The target is bacterial ATP synthase subunit delta.

Target sequence: MSDLVRGYAQALFQVAKAEGALGQVEDELFRFARILENESRLREALTDLELPPEHRAAMVTELLGDKASPHTINVIAFLVQQGRARELPKIIDSLVQLAAEERNKAIAEVRSAVPLDEERRRKLADAIERATGKHVEIKVLVDPTVIGGLLVRVGDQVFDGTVRRRLELAKEHIGRADNG

Starting minibinder sequence: MDELEEFLEDLDEDEIEEIEELIEEFIQVFLRVAIAFGGNYTKEEVRKIAKSSPFFPYFKRIIRR

Backbone model:
């Protein structure tokens, strides 16, 4: 991890922590980082240094509008104004990792074809913990194009639709045990 | 919006087609952002935002470079 990425991540982590907005900001930053990685036109626009920094920042504000917290928008707009849109996904990944480490948890990155409510998020986290032996916290991106409906990454491990199937089987096993 | 409309009047047919393609690409970006952040938006709502957005300077750069 470069000194630039680490420096931004540490500073932004401390700011978000001091503002008491760390959890929501982490989730929203994670989602934006994944979008930016997969949206080449957006990345081109935000990294175009021929545009004035304030115009690039205004693109962020317009794109996220009322969909993200002001803290999240301010972090992203700041990084774009500093000319760091290219490094933004790495900076965010480092920030999210720092926050998880402070809580003694590993990050489970989840792409889900449908939104996950709190109950399903909790059950998914439990299933991932059983499969990996790690205490995890889930960061979810809703992506309707995900084949098999679900993709999970924990460190270097990747789980696809079979993780969802194992979760379903675990639910059936628990119900059968209750029966008897 | 008025500035975008004036700019569009100055374009030839090929340039108009190119900027419409760019706008359509960004409409898809806006929709994916809305889904990722839990919003529900119609294509028309997103199109209105994209056409009035600060993305206009970027569109101008792409088609007139």
């Amino acid at each position: 991890m470069s000194d630039l990425v680490r420096g931004y991540a540490q500073a932004l982590f401390q700011v978000a922590k001091a503002e008491g907005a760390l959890g929501q900001v982490e989730d929203e930053l994670f989602r934006f980082a994944r979008i930016l990685e997969n949206e080449s036109r957006l990345r081109e626009a935000l990294t175009d240094l021929e545009l004035p920094p304030e115009h690039r920042a205004a693109m962020v504000t317009e794109l996220l509008g009322d969909k993200a917290s002001p803290h999240t928008i301010n972090v992203i707009a700041f990084l774009v104004q500093q000319g760091r849109a290219r490094e933004l996904p790495k900076i965010i990944d480092s920030l999210v990792q720092l926050a998880a480490e402070e809580r003694n948890k590993a990050i489970a990155e989840v792409r889900s074809a449908v939104p996950l409510d709190e109950e399903r998020r909790r059950k998914l986290a439990d299933a991932i913990e059983r499969a990996t032996g790690k205490h995890v916290e889930i960061k979810v991106l809703v992506d309707p194009t995900v084949i098999g409906g679900l993709l999970v990454r924990v460190g270097d491990q990747v789980f696809d639709g079979t993780v969802r199937r194992r979760l379903e089987l675990a639910k059936e096993h628990i119900g059968r045990a209750d029966n008897g | 919006m008025d500035e975008l409309e004036e700019f569009l009047e100055d374009l030839d047919e090929d340039e108009i087609e190119e900027i419409e393609e760019l706008i359509e690409e960004f409409i898809q970006v806006f929709l994916r952002v809305a889904i990722a952040f839990g919003g529900n938006y119609t294509k028309e709502e997103v199109r209105k935002i994209a056409k009035s957005s600060p993305f206009f300077p970027y569109f101008k750069r792409i088609i007139r470079r």

Every structure and every verdict on binding here comes from computation, not measurement.

The first variant changes binder phenylalanine 37 to glutamate in the starting design, our initial template. This helix 2 ring rests against target Glu28, Arg31, Leu64, Lys67 and Ala68. Where the change is made, predicted affinity falls sharply. No reliable pose emerges, but a carboxylate probably suits this partly nonpolar site poorly, especially near target Glu28.

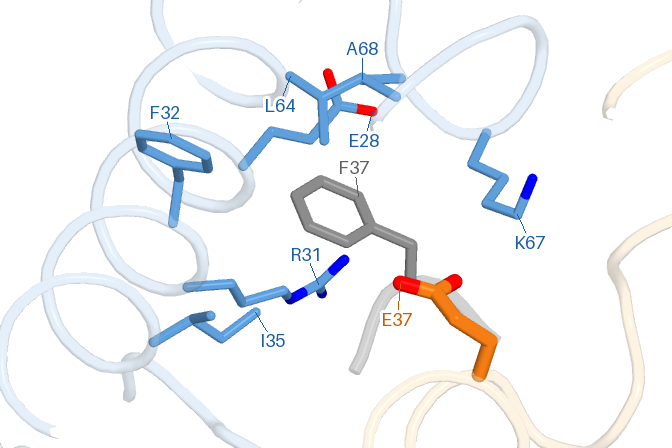
Phenylalanine 37 (gray) to glutamate (orange), overlaid on the template's pose, with target residues including Glu28, Arg31 and Leu64 in blue. These views use one predicted model apiece and draw its polar contacts as dashes; the text counts only contacts that most of the models share.

Binder phenylalanine 30, also on helix 2, touches target Leu63. Swapping in methionine is expected to leave a weaker binder. Its placement is uncertain, though a flexible chain may cover the leucine less well than a broad, rigid ring.

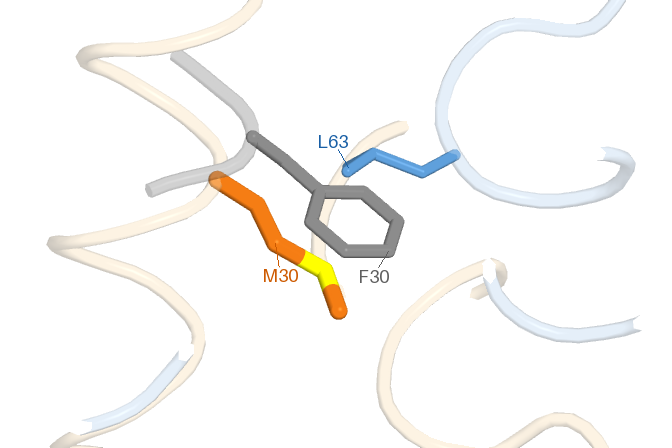
Phenylalanine 30 to methionine, beside target Leu63.

On binder helix 4, changing phenylalanine 55 to histidine replaces a ring that lies against target Met59. Introducing it greatly decreases predicted affinity. The new contacts are unresolved, but the smaller, more polar ring is plausibly a poor partner for methionine.

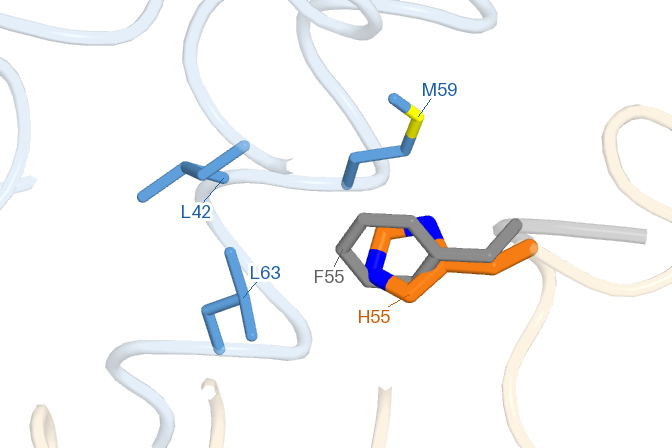
Phenylalanine 55 to histidine, with target Leu42, Met59 and Leu63.

The next variant pairs isoleucine 35 to serine with phenylalanine 37 to histidine. Binder Ile35 meets target Val142 and Pro144, while Phe37 occupies its site by target Leu64. With both in place, the binder is modelled to bind far worse, with no dependable pose. Each change sacrifices hydrophobic surface, so either could be responsible.

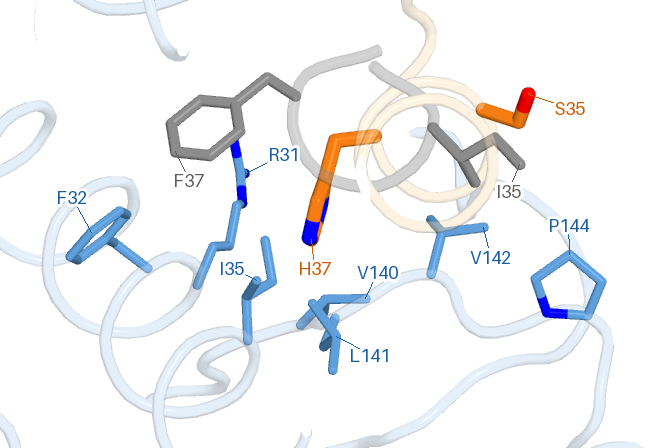
Isoleucine 35 to serine and phenylalanine 37 to histidine, overlaid on the template's pose near target Arg31, Val142 and Pro144.

Isoleucine 35 to leucine now comes with alanine 36 to methionine. The binder's isoleucine touches target Val142 and Pro144, and its alanine touches the target's own Ile35. Where these changes are made, predicted affinity drops. Altered branching or added bulk might spoil the fit, but there is no trustworthy pose to consult.

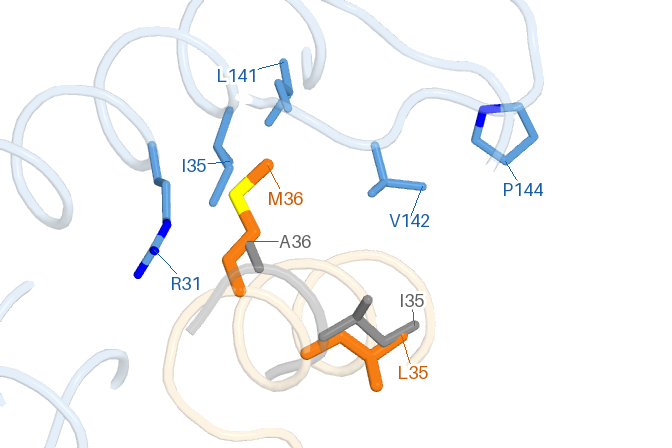
Isoleucine 35 to leucine and alanine 36 to methionine, with target Ile35, Val142 and Pro144.

Another helix 2 pair is arginine 32 to phenylalanine and alanine 34 to phenylalanine. Binder Arg32 forms a salt bridge with target Glu39, whereas Ala34 has no steady partner. Swapping in both rings is predicted to leave a much weaker binder. The pose is uncertain; a nonpolar ring may be unwelcome beside the glutamate, though the two effects cannot be separated.

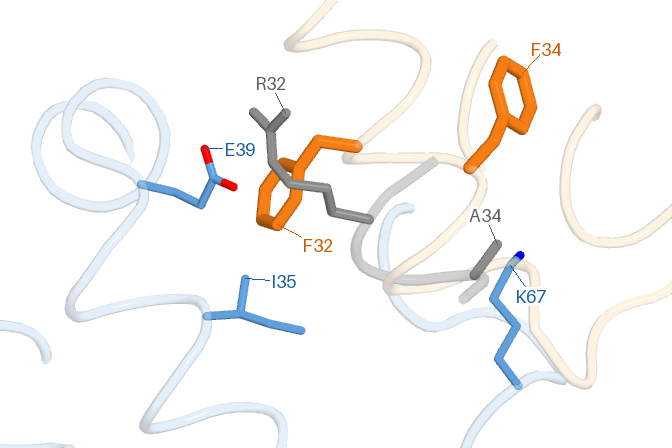
Arginine 32 and alanine 34 each to phenylalanine, overlaid on the template's pose near target Ile35, Glu39 and Lys67.

Alanine 36 to leucine, made alone, enlarges the binder's methyl group facing target Ile35. Introducing it decreases computed affinity. No clear contacts emerge, but together with the earlier methionine variant, this suggests that there is little spare room here.

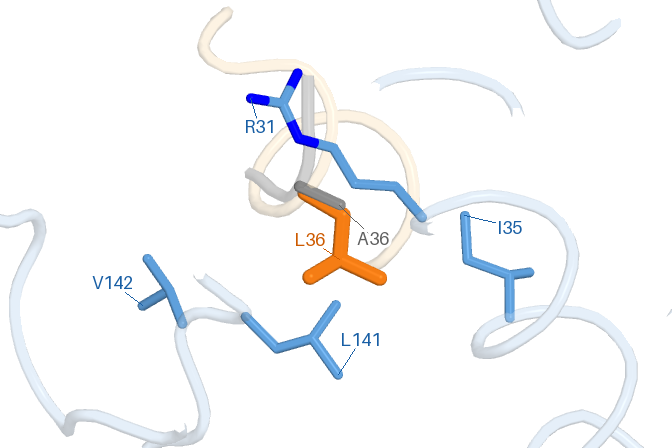
Alanine 36 to leucine, with target Arg31, Ile35, Leu141 and Val142.

Valine 29 to isoleucine adds one carbon where binder helix 2 meets target Glu39 and Leu42. With isoleucine in place, the binder is modelled to bind better. Ile29 keeps both contacts and reaches target Arg41, while binder Phe37 picks up target Ile35. The longer branch probably fills spare space. This variant becomes the template.

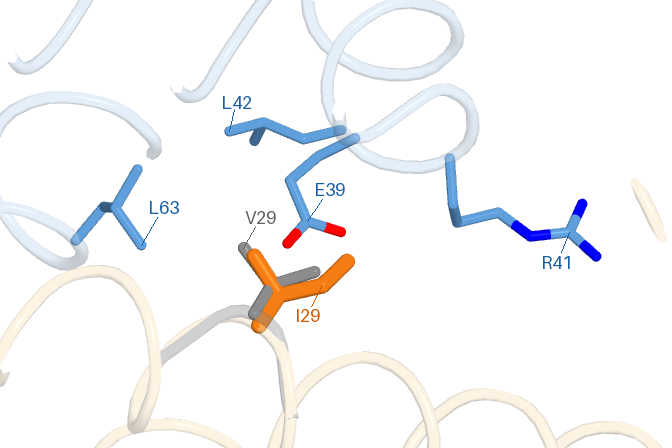
Valine 29 to isoleucine, with target Glu39, Arg41, Leu42 and Leu63.

Next come leucine 22 to glutamate and phenylalanine 37 to tryptophan. Binder Leu22, on helix 2, leans on target Arg41, and Phe37 now touches target Glu28, Arg31, Phe32, Ile35, Leu64 and Ala68. Where both changes are made, predicted affinity plunges, and no pose is convincing. Tryptophan may be too large, although losing the leucine could also matter.

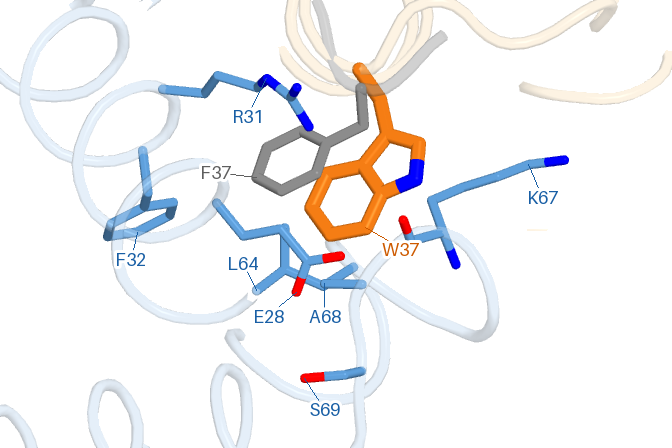
Phenylalanine 37 to tryptophan, overlaid on the template's pose near target Glu28, Arg31, Phe32 and Leu64.

Proline 54 to serine alters a binder helix 4 residue lying against target Ala58 and Met59. Swapping in serine is expected to leave an about equally good binder, so the template stands. Ser54 keeps both contacts and hydrogen bonds to target Glu62, but binder Ser52 and Phe55 lose their packing against that glutamate, perhaps cancelling the gain.

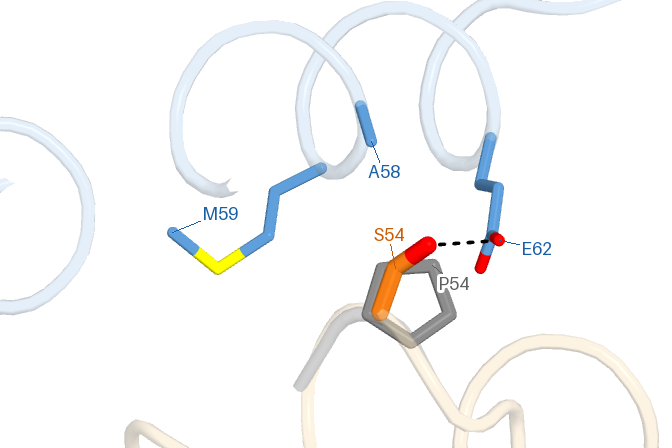
Proline 54 to serine, with target Ala58, Met59 and Glu62.

Phenylalanine 37 to alanine is paired with tyrosine 41 to glutamate. The first binder ring sits among target Arg31, Phe32 and Leu64; the second, in a loop, touches target Lys67. Introducing the pair greatly decreases predicted affinity. Without a settled pose, an emptied Phe37 site is a reasonable guess, though the loop change may contribute.

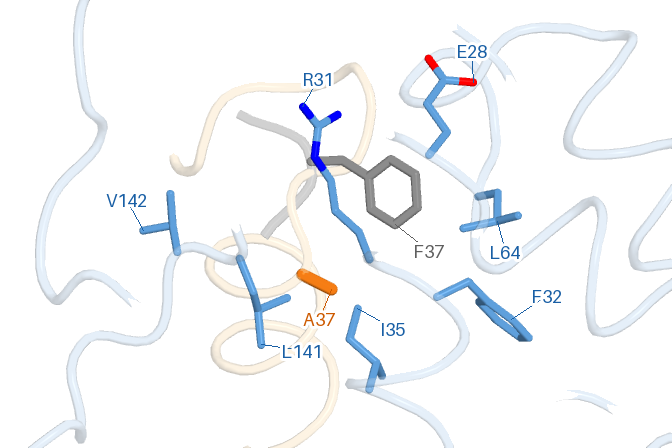
Phenylalanine 37 to alanine, overlaid on the template's pose near target Arg31, Phe32, Ile35 and Leu64.

Serine 52 to lysine changes a binder loop residue that nestles against target Glu62. With lysine in place, the binder is modelled to bind worse. Lys52 forms a salt bridge with that glutamate, while binder Phe37 loses target Ile35. The charge pair may not repay the cost of desolvating and ordering a long side chain.

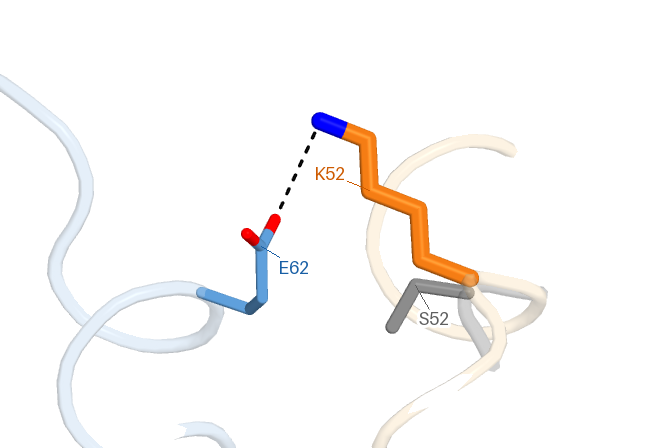
Serine 52 to lysine, beside target Glu62.

Leucine 22 to methionine accompanies arginine 32 to phenylalanine. In the template, the leucine touches target Arg41 and the arginine pairs with target Glu39. Where these changes are made, computed affinity falls steeply, leaving no reliable pose. Both variants with phenylalanine at binder position 32 fare badly, which casts suspicion on it without isolating it.

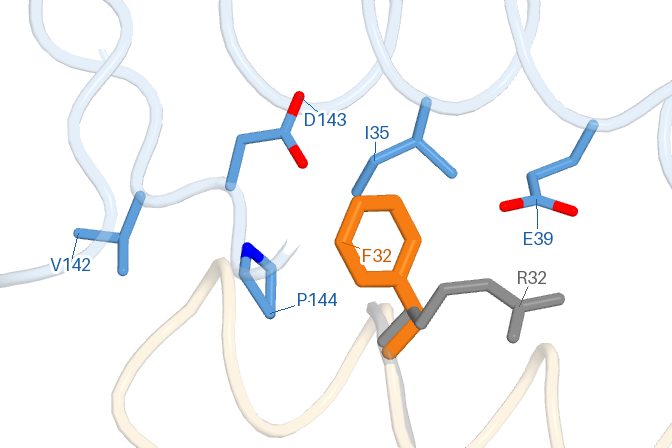
Arginine 32 to phenylalanine, with target Ile35, Glu39 and Pro144.

The next variant combines isoleucine 49 to lysine, on helix 3, with tyrosine 58 to phenylalanine, on helix 4. Binder Ile49 touches target Glu62, and Tyr58 touches target Glu44, Ala45, Leu51 and Met59. Swapping in both is predicted to leave a stronger binder, and both enter the template.

Lys49 makes a salt bridge with target Glu62 and hydrogen bonds to its backbone, while Phe58 trades target Met59 for Arg41. Binder Arg65 gains a salt bridge to target Glu44, and binder Ile29 loses target Glu39. Better charge matching, a more hydrophobic ring, or both could explain the gain.

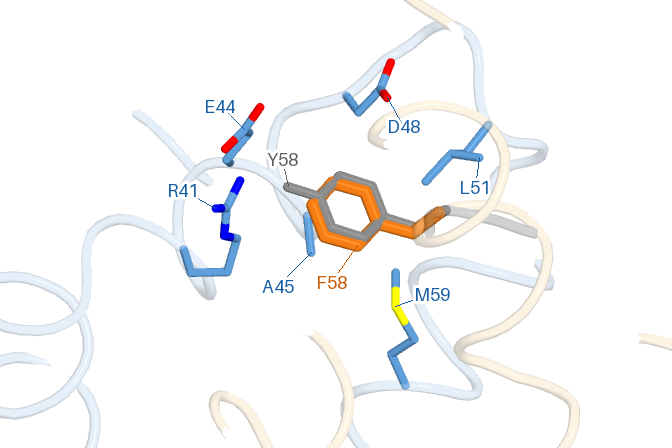
Tyrosine 58 to phenylalanine, with target Arg41, Glu44, Ala45 and Leu51.

Leucine 22 to isoleucine and lysine 49 to asparagine alter the binder's partners for target Arg41 and Glu62, respectively. Introducing them leaves predicted affinity about unchanged, and the template stays. Ile22 has no steady contact, Asn49 only grazes the glutamate, and binder Ala36 and Tyr41 lose contacts. Gains elsewhere may compensate: binder Ser52 and Pro54 engage target Glu62, and Ile29 regains target Glu39.

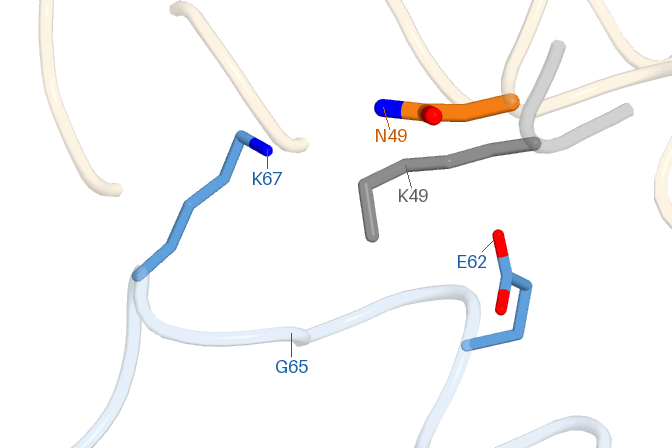
Lysine 49 to asparagine, with target Glu62, Gly65 and Lys67.

Proline 54 to serine returns, now with leucine 31 to isoleucine. Binder Pro54 touches target Ala58 and Met59, while Leu31, on helix 2, makes no lasting target contact. With both in place, the binder is modelled to bind better and becomes the template.

Ser54 keeps only target Ala58, and Ile31 still has no steady partner. Binder Lys49 gains a salt bridge to target Asp66 but loses its hydrogen bond to the Glu62 backbone. Target Lys67 exchanges contact with binder Tyr41 for a backbone hydrogen bond with binder Asn40, and binder Ile29 recovers target Glu39. The changed residues' own contacts do not explain the gain; a subtle shift in seating might.

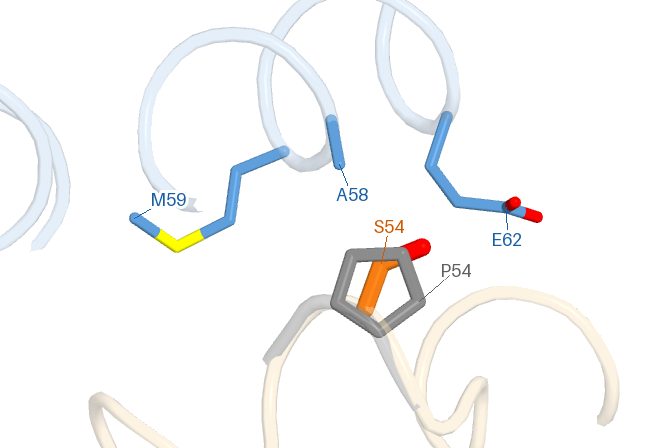
Proline 54 to serine, near target Ala58, Met59 and Glu62.

Arginine 32 to glutamine is combined with alanine 34 to tyrosine. Binder Arg32 pairs with target Glu39, and Ala34 just brushes target Lys67. Where both changes are made, predicted affinity is roughly preserved, and neither is kept. Gln32 only skims target Ile35 and Glu39, while Tyr34 lies against Lys67. Binder Ile29 and Val33 gain target Leu63 and Leu64, respectively, and binder Arg61 loses packing against target Asp48. The added contacts may offset the lost salt bridge.

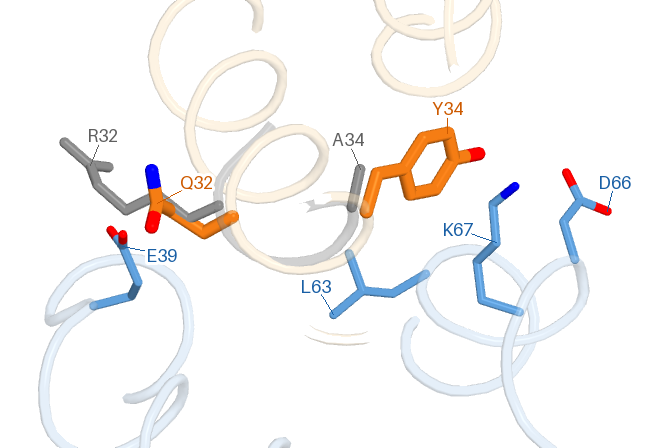
Arginine 32 to glutamine and alanine 34 to tyrosine, with target Glu39, Leu63, Asp66 and Lys67.

The best design overall carries valine 29 to isoleucine, leucine 31 to isoleucine, isoleucine 49 to lysine, proline 54 to serine and tyrosine 58 to phenylalanine. It is predicted to bind far better than the start, with a confidently modelled interface.

Final sequence: MDELEEFLEDLDEDEIEEIEELIEEFIQIFIRVAIAFGGNYTKEEVRKKAKSSSFFPFFKRIIRR

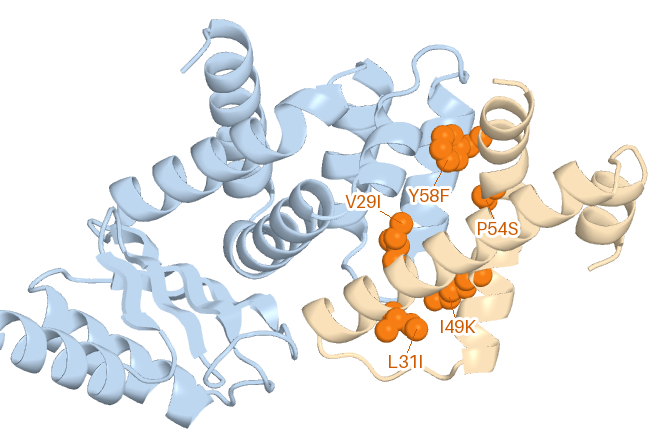
The final complex, with the target pale blue, the binder pale orange and side chains that differ from the start as orange spheres.

For this target, the predictions favor a closely fitted hydrophobic face on binder helices 2 and 4. They prefer phenylalanine at position 30 against target Leu63, at 37 by target Arg31 and Leu64, and at 55 against target Met59. Isoleucine suits position 29 and a small alanine suits 36. Binder Ile35 and Phe58 also belong to this face, though their support comes only from paired changes, as does any benefit from Ile31 and Ser54.

Around that face, the favored design matches charges: binder Glu25, Arg32, Lys49, Arg61 and Arg65 meet target Arg41, Glu39, Asp66, Asp48 and Glu44, respectively. Neutral polar residues appear tolerable at 32 and 49, at least alongside other changes. The predictions disfavor glutamate at 37, histidine at 55, methionine at 30, extra bulk at 36 and lysine at 52, despite its salt bridge. With less certainty, they also argue against phenylalanine at 32 and against resizing the ring at 37.